User: The target is the HTH-type transcriptional regulator SarZ from Clostridia.

Target sequence: MQLNQNSIEDILFEYVEQFRLIISPETWGNVLMECSKNEMLVLLFLYRKGESNMSQVAEYLNTPLNTATGIITRMENKKMVSRNRNSDDKRVVTIILTDIGKQQIDGIIKNFARYGQRLMDDLTQDELKILMCVMDKVLNMLRDVQHQDNQEMTKKIRKIPIE

Starting minibinder: PPEEEEEEEEEEEEEEEEHHHHHHHHKRPLLEEIDRQIIDVEKEIIKLVRELAKAEKAGDKEKAEKTLKKLIAYVVILFFLFIAMFYLLLN

The two are predicted to dock like this:
């Protein structure tokens, strides 16, 4: 049915146009290029864990150690994280959120929790389960597009384990 | 899980008026517009989830498939809006 596909495309194009009117091309470039997935992941990782070392950060990000070091250095320059060297053992270097980093990620989480709370308040438990499955499916599709190893994925639609 | 805490924070954003070097005061209207768009998309998602649940319960496979496709489109839009919001909040 051509109508159903056109309806989906119409919805997407309508929001792309609204997006373009709201966010300039320069801002879009920054969102895609400078809003580092890795920096956000580090903030979330440290927010939950409290402190870490560079090897743990690199493992979490699935990056080489020197790449993780560069990410941490940039975040340190932004005053989001700091490195503490143990005075008793200078080989022990821990990475923590600064007060600025804690406040920023806490504010971000609270902002997004507000959106999540609305969904939880308005939907039944069964309806929320449906939504979570759809959101997970969309997230997985976006990851697979990014990796370009998606040809296997297109043939085997990942079944969401909600049955 | 810990108790959910509703914080009604009226963030007056007083810091931007003190320094003037922050983002030229244009960021606040953009944040409010993205927030409004997220809320509008959420309303559509809630409506579509309810329609999908009803269609699945009724065994109406044609309506369920049609509703699911629309829901997927709005969820994709929501993810892009979330990315934009993250960028604006980080910077």
């Amino acid at each position: 049915m051509q109508l159903n596909q056109n309806s989906i495309e119409d919805i997407l194009f309508e929001y792309v146009e609204q997006f373009r009117l709201i966010i300039s091309p320069e801002t879009w470039g920054n969102v895609l290029m400078e809003c580092s997935k890795n920096e956000m992941l580090v903030l979330l990782f440290l927010y939950r864990k409290g402190e870490s070392n560079m090897s743990q950060v690199a493992e979490y990000l699935n990056t080489p150690l020197n790449t993780a070091t560069g990410i941490i250095t940039r975040m340190e320059n932004k005053k989001m994280v700091s490195r503490n060297r143990n005075s008793d053992d200078k080989r022990v270097v821990t990475i923590i959120l600064t007060d600025i980093g804690k406040q920023q990620i806490d504010g971000i989480i609270k902002n997004f929790a507000r959106y999540g709370q609305r969904l939880m308040d308005d939907l039944t438990q069964d309806e929320l389960k449906i939504l979570m499955c759809v959101m997970d499916k969309v997230l997985n599709m976006l990851r697979d597009v990014q990796h370009q190893d998606n040809q296997e994925m297109t043939k085997k639609i990942r079944k969401i384990p909600i049955e | 899980p810990p108790e959910e805490e509703e914080e009604e924070e009226e963030e007056e954003e007083e810091e931007e008026e003190e320094h003037h070097h922050h983002h030229h005061h244009h960021k606040r209207p953009l944040l409010e517009e993205i927030d409004r768009q997220i809320i509008d998309v959420e309303k559509e998602i809630i409506k579509l989830v309810r329609e999908l649940a009803k269609a699945e319960k009724a065994g109406d496979k044609e309506k369920a498939e049609k509703t699911l496709k629309k829901l997927i489109a709005y969820v994709v839009i929501l993810f892009f809006l979330f990315i934009a919001m993250f960028y604006l909040l980080l910077n």

Expert: All structures and binding outcomes here come from computation, not measurement.

User: The first round mutates the binder with Gln37Lys and Leu68Phe. Gln37 grazes the target's Tyr15, Gln18 and Ile22, and Leu68 its Val134. What happens?

Expert: Predicted affinity falls sharply, and no reliable pose emerges. Such light starting contacts don't explain the drop.

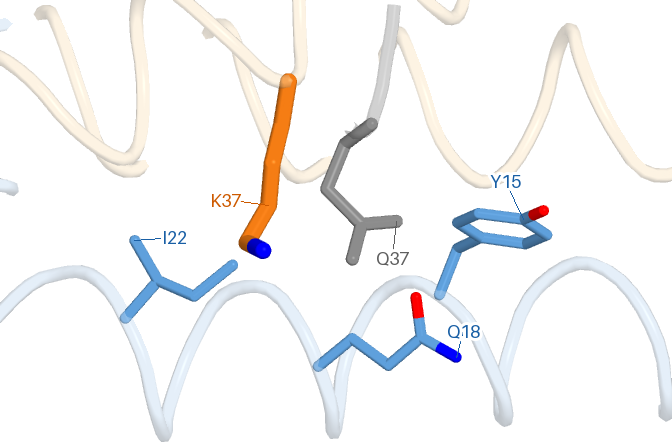
Gln37Lys overlaid on the earlier pose near target Tyr15, Gln18 and Ile22, with the old side chain gray, the new orange and target residues blue. Here and below, any dashes link polar atoms that lie close in one sampled model; a bond that most other predictions lack is treated as absent in the text.

User: What about Val41Ile and Glu42Leu? Val41 touches target Tyr15, while Glu42 lies against target Tyr115 and Leu119 and forms a salt bridge with Arg118.

Expert: The calculation strongly disfavors the pair, leaving the binder's placement uncertain. Added bulk at 41 or lost charge at 42 could matter, but neither is isolated.

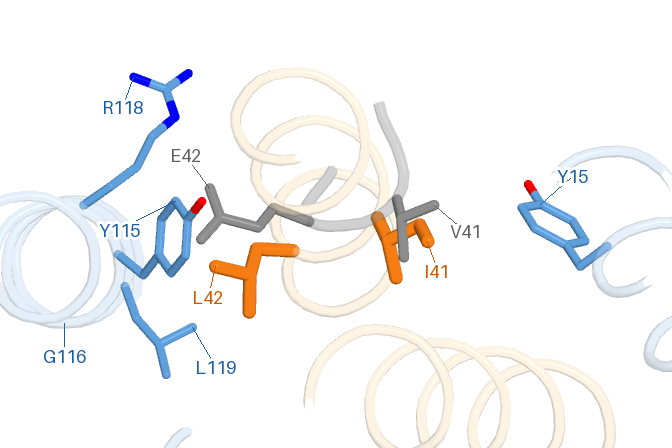
Glu42Leu and Val41Ile with target Tyr15, Tyr115, Arg118 and Leu119.

User: Next are Arg50Lys and Phe86Met. Arg50 hydrogen-bonds to the backbone of target Asp122, and Phe86 rests on target Met40, Ile108 and Phe112.

Expert: This is a much poorer predicted binder, with no trustworthy pose. Both mutations are chemically mild, and the contacts offer no clear cause.

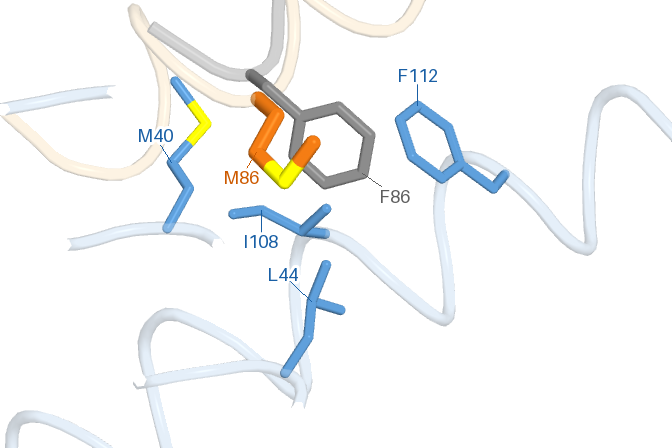
Phe86Met with target Met40, Leu44, Ile108 and Phe112.

User: And Val75Thr with Phe79Ala? Both original residues contact target Met135 and Val138, and Phe79 also reaches Leu139.

Expert: They are predicted to weaken binding greatly, and the pose is unresolved. Adding a hydroxyl and removing a ring probably leaves this hydrophobic patch poorly covered.

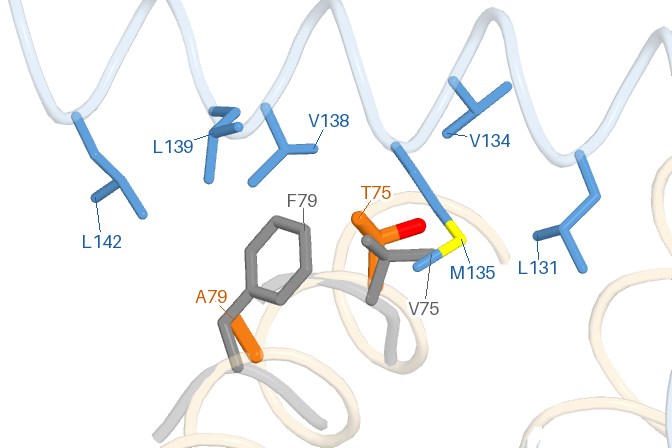
Val75Thr and Phe79Ala overlaid on the earlier pose near target Met135, Val138 and Leu139.

User: How do Phe80Gln and Tyr87His fare? Phe80 has no stable target contact, and Tyr87 leans on target Asn30 and Val31.

Expert: Predicted affinity rises, so this becomes the incumbent. Gln80 still has no stable partner, and His87 brushes target Leu32, Met33 and Ser36. Binder Asn91 gains a hydrogen bond to Ser36, while binder Ile34 leaves target Ile23. The smaller ring may let the end of the binder's third helix settle, though either mutation could be responsible.

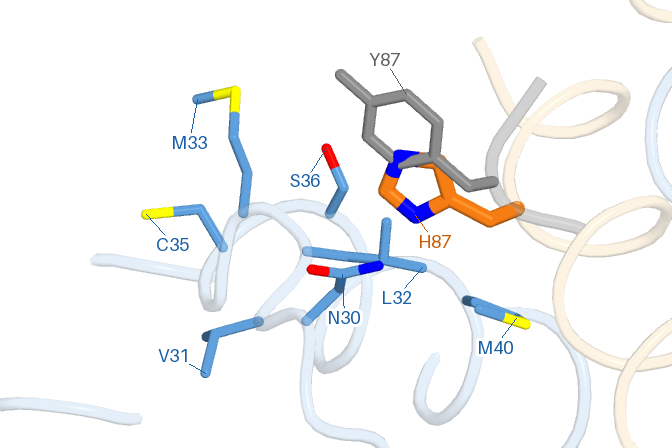
Tyr87His with target Asn30, Val31, Leu32, Met33 and Ser36.

User: On that incumbent come Ile38Met, Val49Ala and Leu90Ala. Ile38 touches target Tyr115, and Val49 target Leu123, Glu127, Ile130 and Leu131. Leu90 meets target Glu39, Met40 and Leu43, with a backbone hydrogen bond to Gln104.

Expert: The calculation disfavors these heavily. Met38 keeps Tyr115, but Ala49 retains only Leu123 and Ala90 just skims Met40. Alanine is probably too short to fill either site.

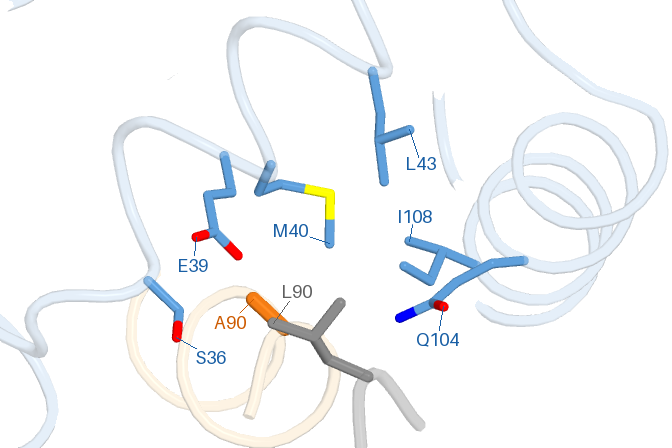
Leu90Ala with target Glu39, Met40, Leu43 and Gln104.

User: What if Glu42Leu is paired with Gln80Lys? Glu42 has its salt bridge to target Arg118, and Gln80 has no lasting contact.

Expert: Predicted affinity is about unchanged, and the incumbent stays. The pose shifts, with Leu42 against target Tyr115, Arg118 and Leu119, and Lys80 grazing Trp28. Hydrophobic packing may offset the missing salt bridge, which suggests that its loss alone doesn't explain round two.

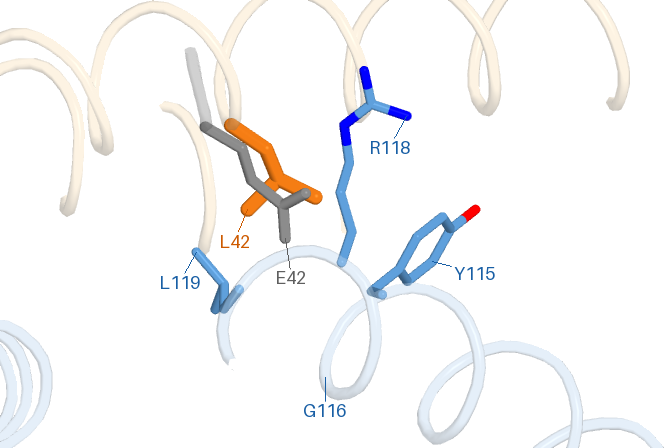
Glu42Leu with target Tyr115, Arg118 and Leu119.

User: Now Ile38Phe, Phe79Met and Leu90Phe. Ile38 sits on target Tyr115, Phe79 on Met135, Val138 and Leu139, and Leu90 on Glu39, Met40 and Leu43.

Expert: They are predicted to impair binding. Phe38 keeps Tyr115, Met79 loses Met135, and Phe90 meets target Cys35, Leu43 and Gln104. Binder Asn91 loses its bond to target Ser36, perhaps because the ring at 90 displaces the helix end.

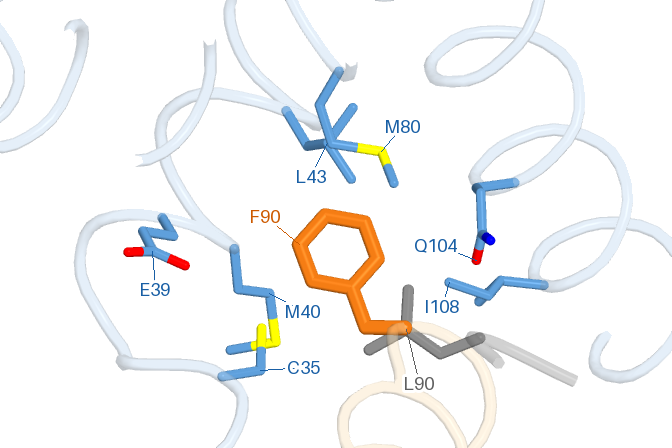
Leu90Phe with target Cys35, Glu39, Met40, Leu43 and Gln104.

User: What of Phe79Leu, Phe82Met and Phe86Met? Phe79 covers the target's Met135 patch, Phe82 its Phe112 and Tyr115, and Phe86 its Met40, Leu44, Ile108 and Phe112.

Expert: The calculation shows little difference, so nothing is carried forward. Leu79 lightly touches target Met135, Val138 and Leu142, Met82 keeps only Phe112, and Met86 only Met40. The thinner contacts don't explain the tie, but nonpolar replacements appear tolerable in this combination.

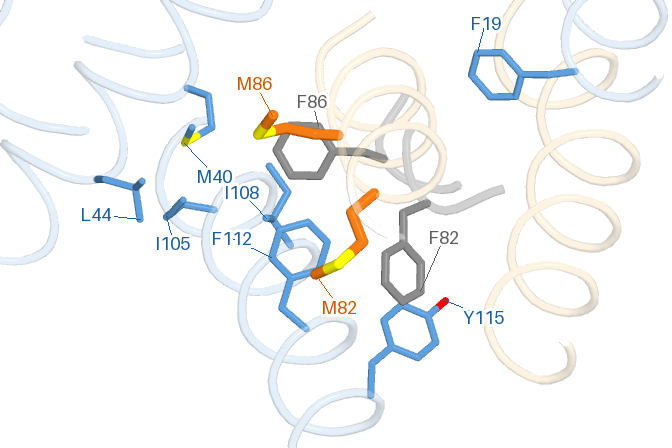
Phe86Met and Phe82Met with target Met40, Leu44, Ile108, Phe112 and Tyr115.

User: Then Asp35Phe and Val76Phe? Asp35 forms a salt bridge with target Arg114 and a hydrogen bond with Tyr115. Val76 touches target Val138.

Expert: Predicted affinity falls steeply, with no dependable pose. Phenylalanine can make neither of the aspartate's polar bonds, and a ring at 76 may crowd the interface.

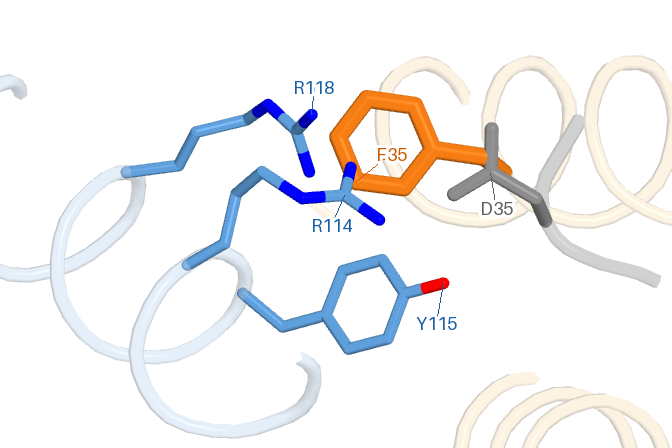
Asp35Phe overlaid on the earlier pose near target Arg114, Tyr115 and Arg118.

User: Consider Leu52Ile, Phe86Gln and Leu90Ile. Leu52 contacts target Ile130, while Phe86 and Leu90 share target Met40 and reach Leu44 and Leu43, respectively.

Expert: The result is a poorer predicted binder in a shifted pose. Ile52 keeps Ile130, and Gln86 hydrogen-bonds to target Asn111, but Ile90 merely brushes Gln104. Binder Met85 and Leu89 also lose contacts, so one new polar bond seems not to repay the lost packing.

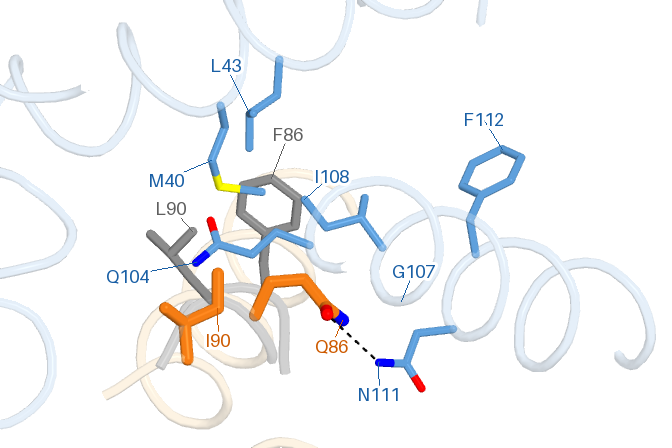
Phe86Gln and Leu90Ile with target Met40, Gln104, Ile108 and Asn111.

User: How about Ile45Phe and Leu90Arg? Ile45 rests on target Leu131, and Leu90 on Glu39, Met40 and Leu43.

Expert: These are strongly disfavored by the calculation, which finds no convincing pose. The ring may be too large at 45, or the charge ill suited to the partly hydrophobic site at 90.

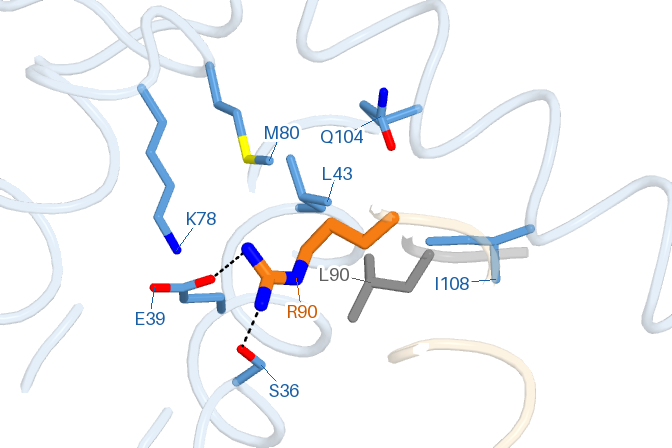
Leu90Arg with target Glu39, Leu43, Lys78 and Gln104.

User: And Glu42Arg with Phe79His? Glu42 pairs with target Arg118, and Phe79 lies on target Met135, Val138 and Leu139.

Expert: Binding is predicted to weaken severely, and the pose is uncertain. Arg42 would put like charges together, while His79 would bring polar atoms into a greasy patch. Either could be the cause.

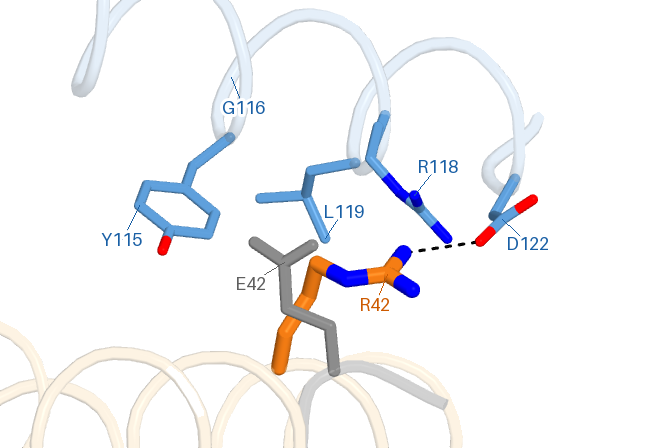
Glu42Arg with target Tyr115, Arg118, Leu119 and Asp122.

User: Next come Leu71Ile and Ala73Leu. Leu71 touches target Val134, and Ala73 has no steady contact in the incumbent.

Expert: Predicted affinity falls. Ile71 keeps Val134, and Leu73 reaches target Ile8, Ile11 and Leu12, so the contacts don't account for it. Isoleucine's lower helix propensity is one possibility.

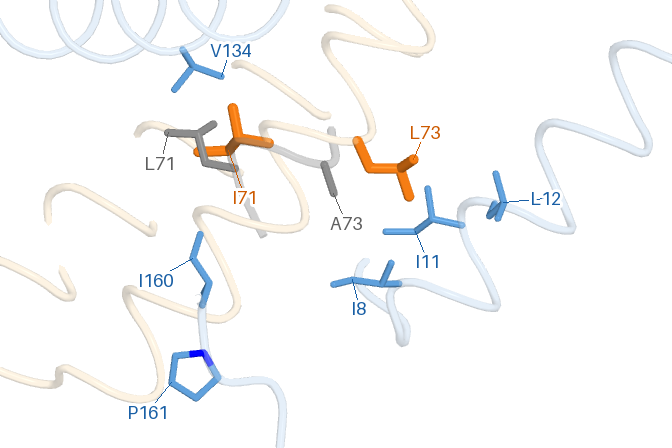
Ala73Leu and Leu71Ile with target Ile8, Ile11, Leu12 and Val134.

User: What do Glu14Ala, Phe79Ile and Met85Tyr do? Glu14 has no regular target partner, Phe79 covers the target's Met135 patch, and Met85 touches its Phe112.

Expert: The trio is predicted to impair binding. Ala14 remains unengaged, Ile79 holds only target Val138, and Tyr85 trades Phe112 for Asn111. Binder Leu90 also loses its backbone bond to target Gln104, so small losses may be adding up.

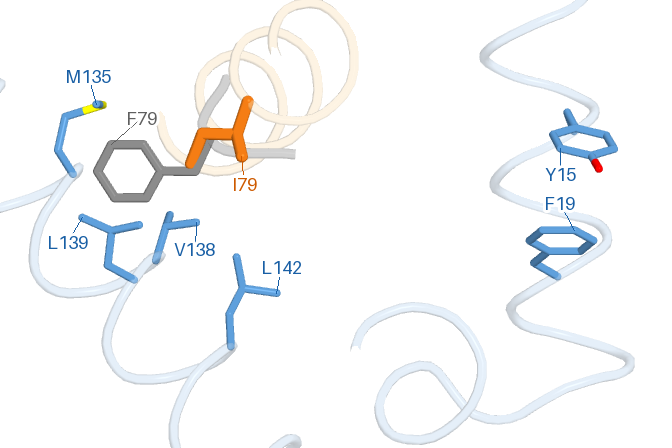
Phe79Ile with target Met135, Val138 and Leu139.

User: Now Arg50Lys, Ala84Gln and Phe86Val. Arg50 bonds to the backbone of target Asp122, Ala84 has no stable contact, and Phe86 meets target Met40, Leu44, Ile108 and Phe112.

Expert: This is a better predicted binder and takes over as incumbent. In a shifted pose, Lys50 keeps the backbone bond, touches target Leu123 and gains a salt bridge to Glu127. Gln84 and binder Ile83 reach target Met33, while Val86 keeps Met40 and Ile108. A smaller residue at 86 may let the helix reseat, but credit can't be divided, and Lys50 was also in round three's disfavored pair.

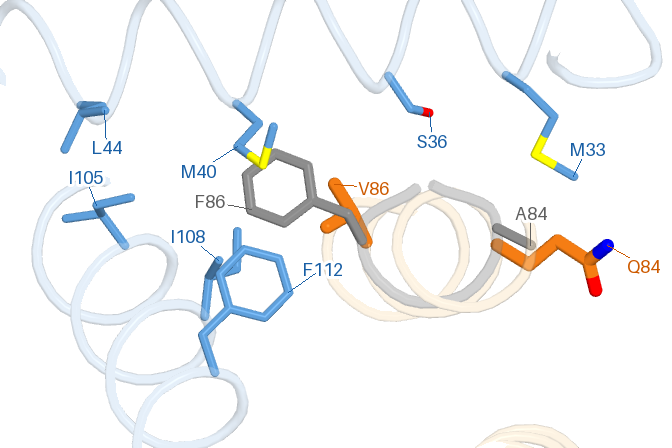
Phe86Val and Ala84Gln with target Met33, Met40, Ile108 and Phe112.

User: From there, what about Phe82Ile and His87Tyr? Phe82 contacts target Phe112 and Tyr115. His87 now lies against target Leu32, Met33 and Ser36, hydrogen-bonding to the serine.

Expert: The calculation disfavors them. Ile82 keeps only Phe112, Tyr87 keeps only Leu32, and binder Gln84 loses target Met33. Tyrosine may be too long to make histidine's hydrogen bond, though Ile82 could also contribute.

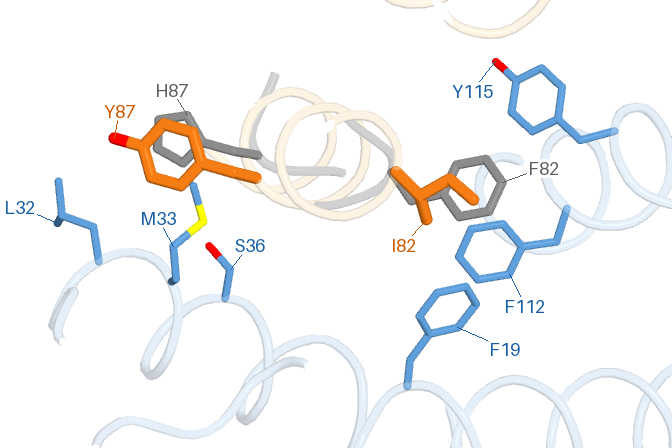
His87Tyr and Phe82Ile with target Leu32, Met33, Ser36, Phe112 and Tyr115.

User: And Leu30Met, Glu42Leu and Val75Leu? Leu30 has no consistent target contact, Glu42 pairs with target Arg118, and Val75 sits on target Met135 and Val138.

Expert: Predicted affinity falls a long way, and no credible pose remains. Since Leu42 was tolerated once, crowding at 75 is a plausible but unproven cause.

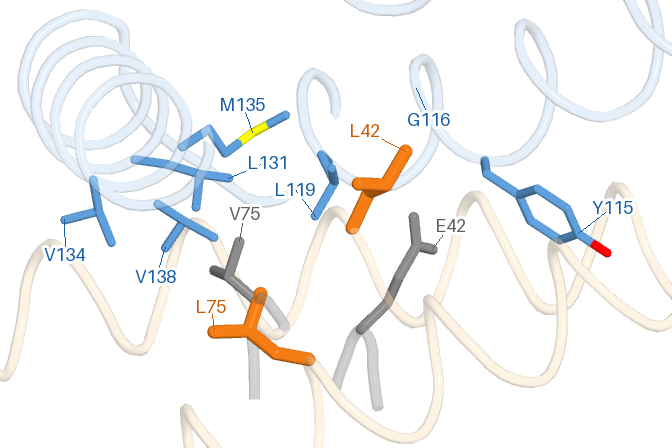
Glu42Leu and Val75Leu overlaid on the earlier pose near target Tyr115, Leu119, Met135 and Val138.

User: Which design comes out best, and what does this target want?

Expert: The round sixteen incumbent, carrying Arg50Lys, Phe80Gln, Ala84Gln, Phe86Val and Tyr87His, is a far better predicted binder than the start, with a confidently modelled interface.

Final sequence: PPEEEEEEEEEEEEEEEEHHHHHHHHKRPLLEEIDRQIIDVEKEIIKLVKELAKAEKAGDKEKAEKTLKKLIAYVVILFQLFIQMVHLLLN

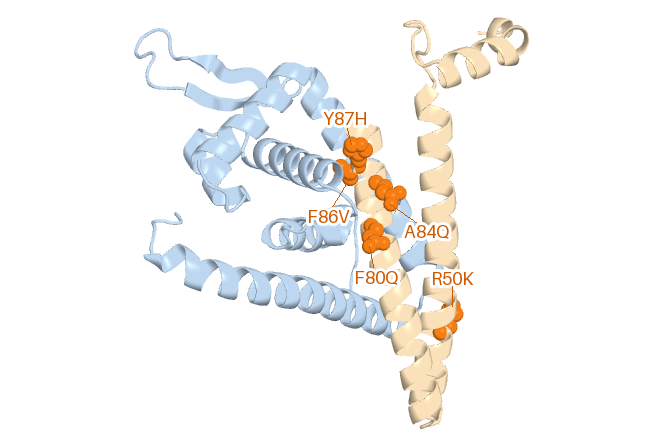
The final complex, with the target pale blue, the binder pale orange and side chains that differ from the start as orange spheres.

Mutations always came in groups, so preferences at single positions are inferences. On the binder's second helix, the predictions favor complementary charges: Asp35 and Glu42 facing target Arg114 and Arg118, and Lys50 facing Glu127, though leucine at 42 can be tolerated. Between them, aliphatic Ile38, Ile45, Ile46 and Val49 cover target Tyr115, Leu119, Leu123 and Leu131.

On the third helix, they favor well-fitted hydrophobic side chains: Val75 and Phe79 on the target's Met135 and Val138 patch, Phe82 on its Phe112 and Tyr115, Ile83 on its Met33, and Val86 and Leu90 on its Met40 and Ile108. Polar residues suit the edge, where binder Gln80 bonds to the backbone of target Thr27, and His87 and Asn91 bond to target Ser36.

The predictions argue against replacing binder Val75 or Leu90, placing a tiny or polar residue at 79, removing the acid at 35, or putting a positive charge at 42. Every variant that introduced phenylalanine was disfavored too, so the calculation appears to reward fit more than bulk.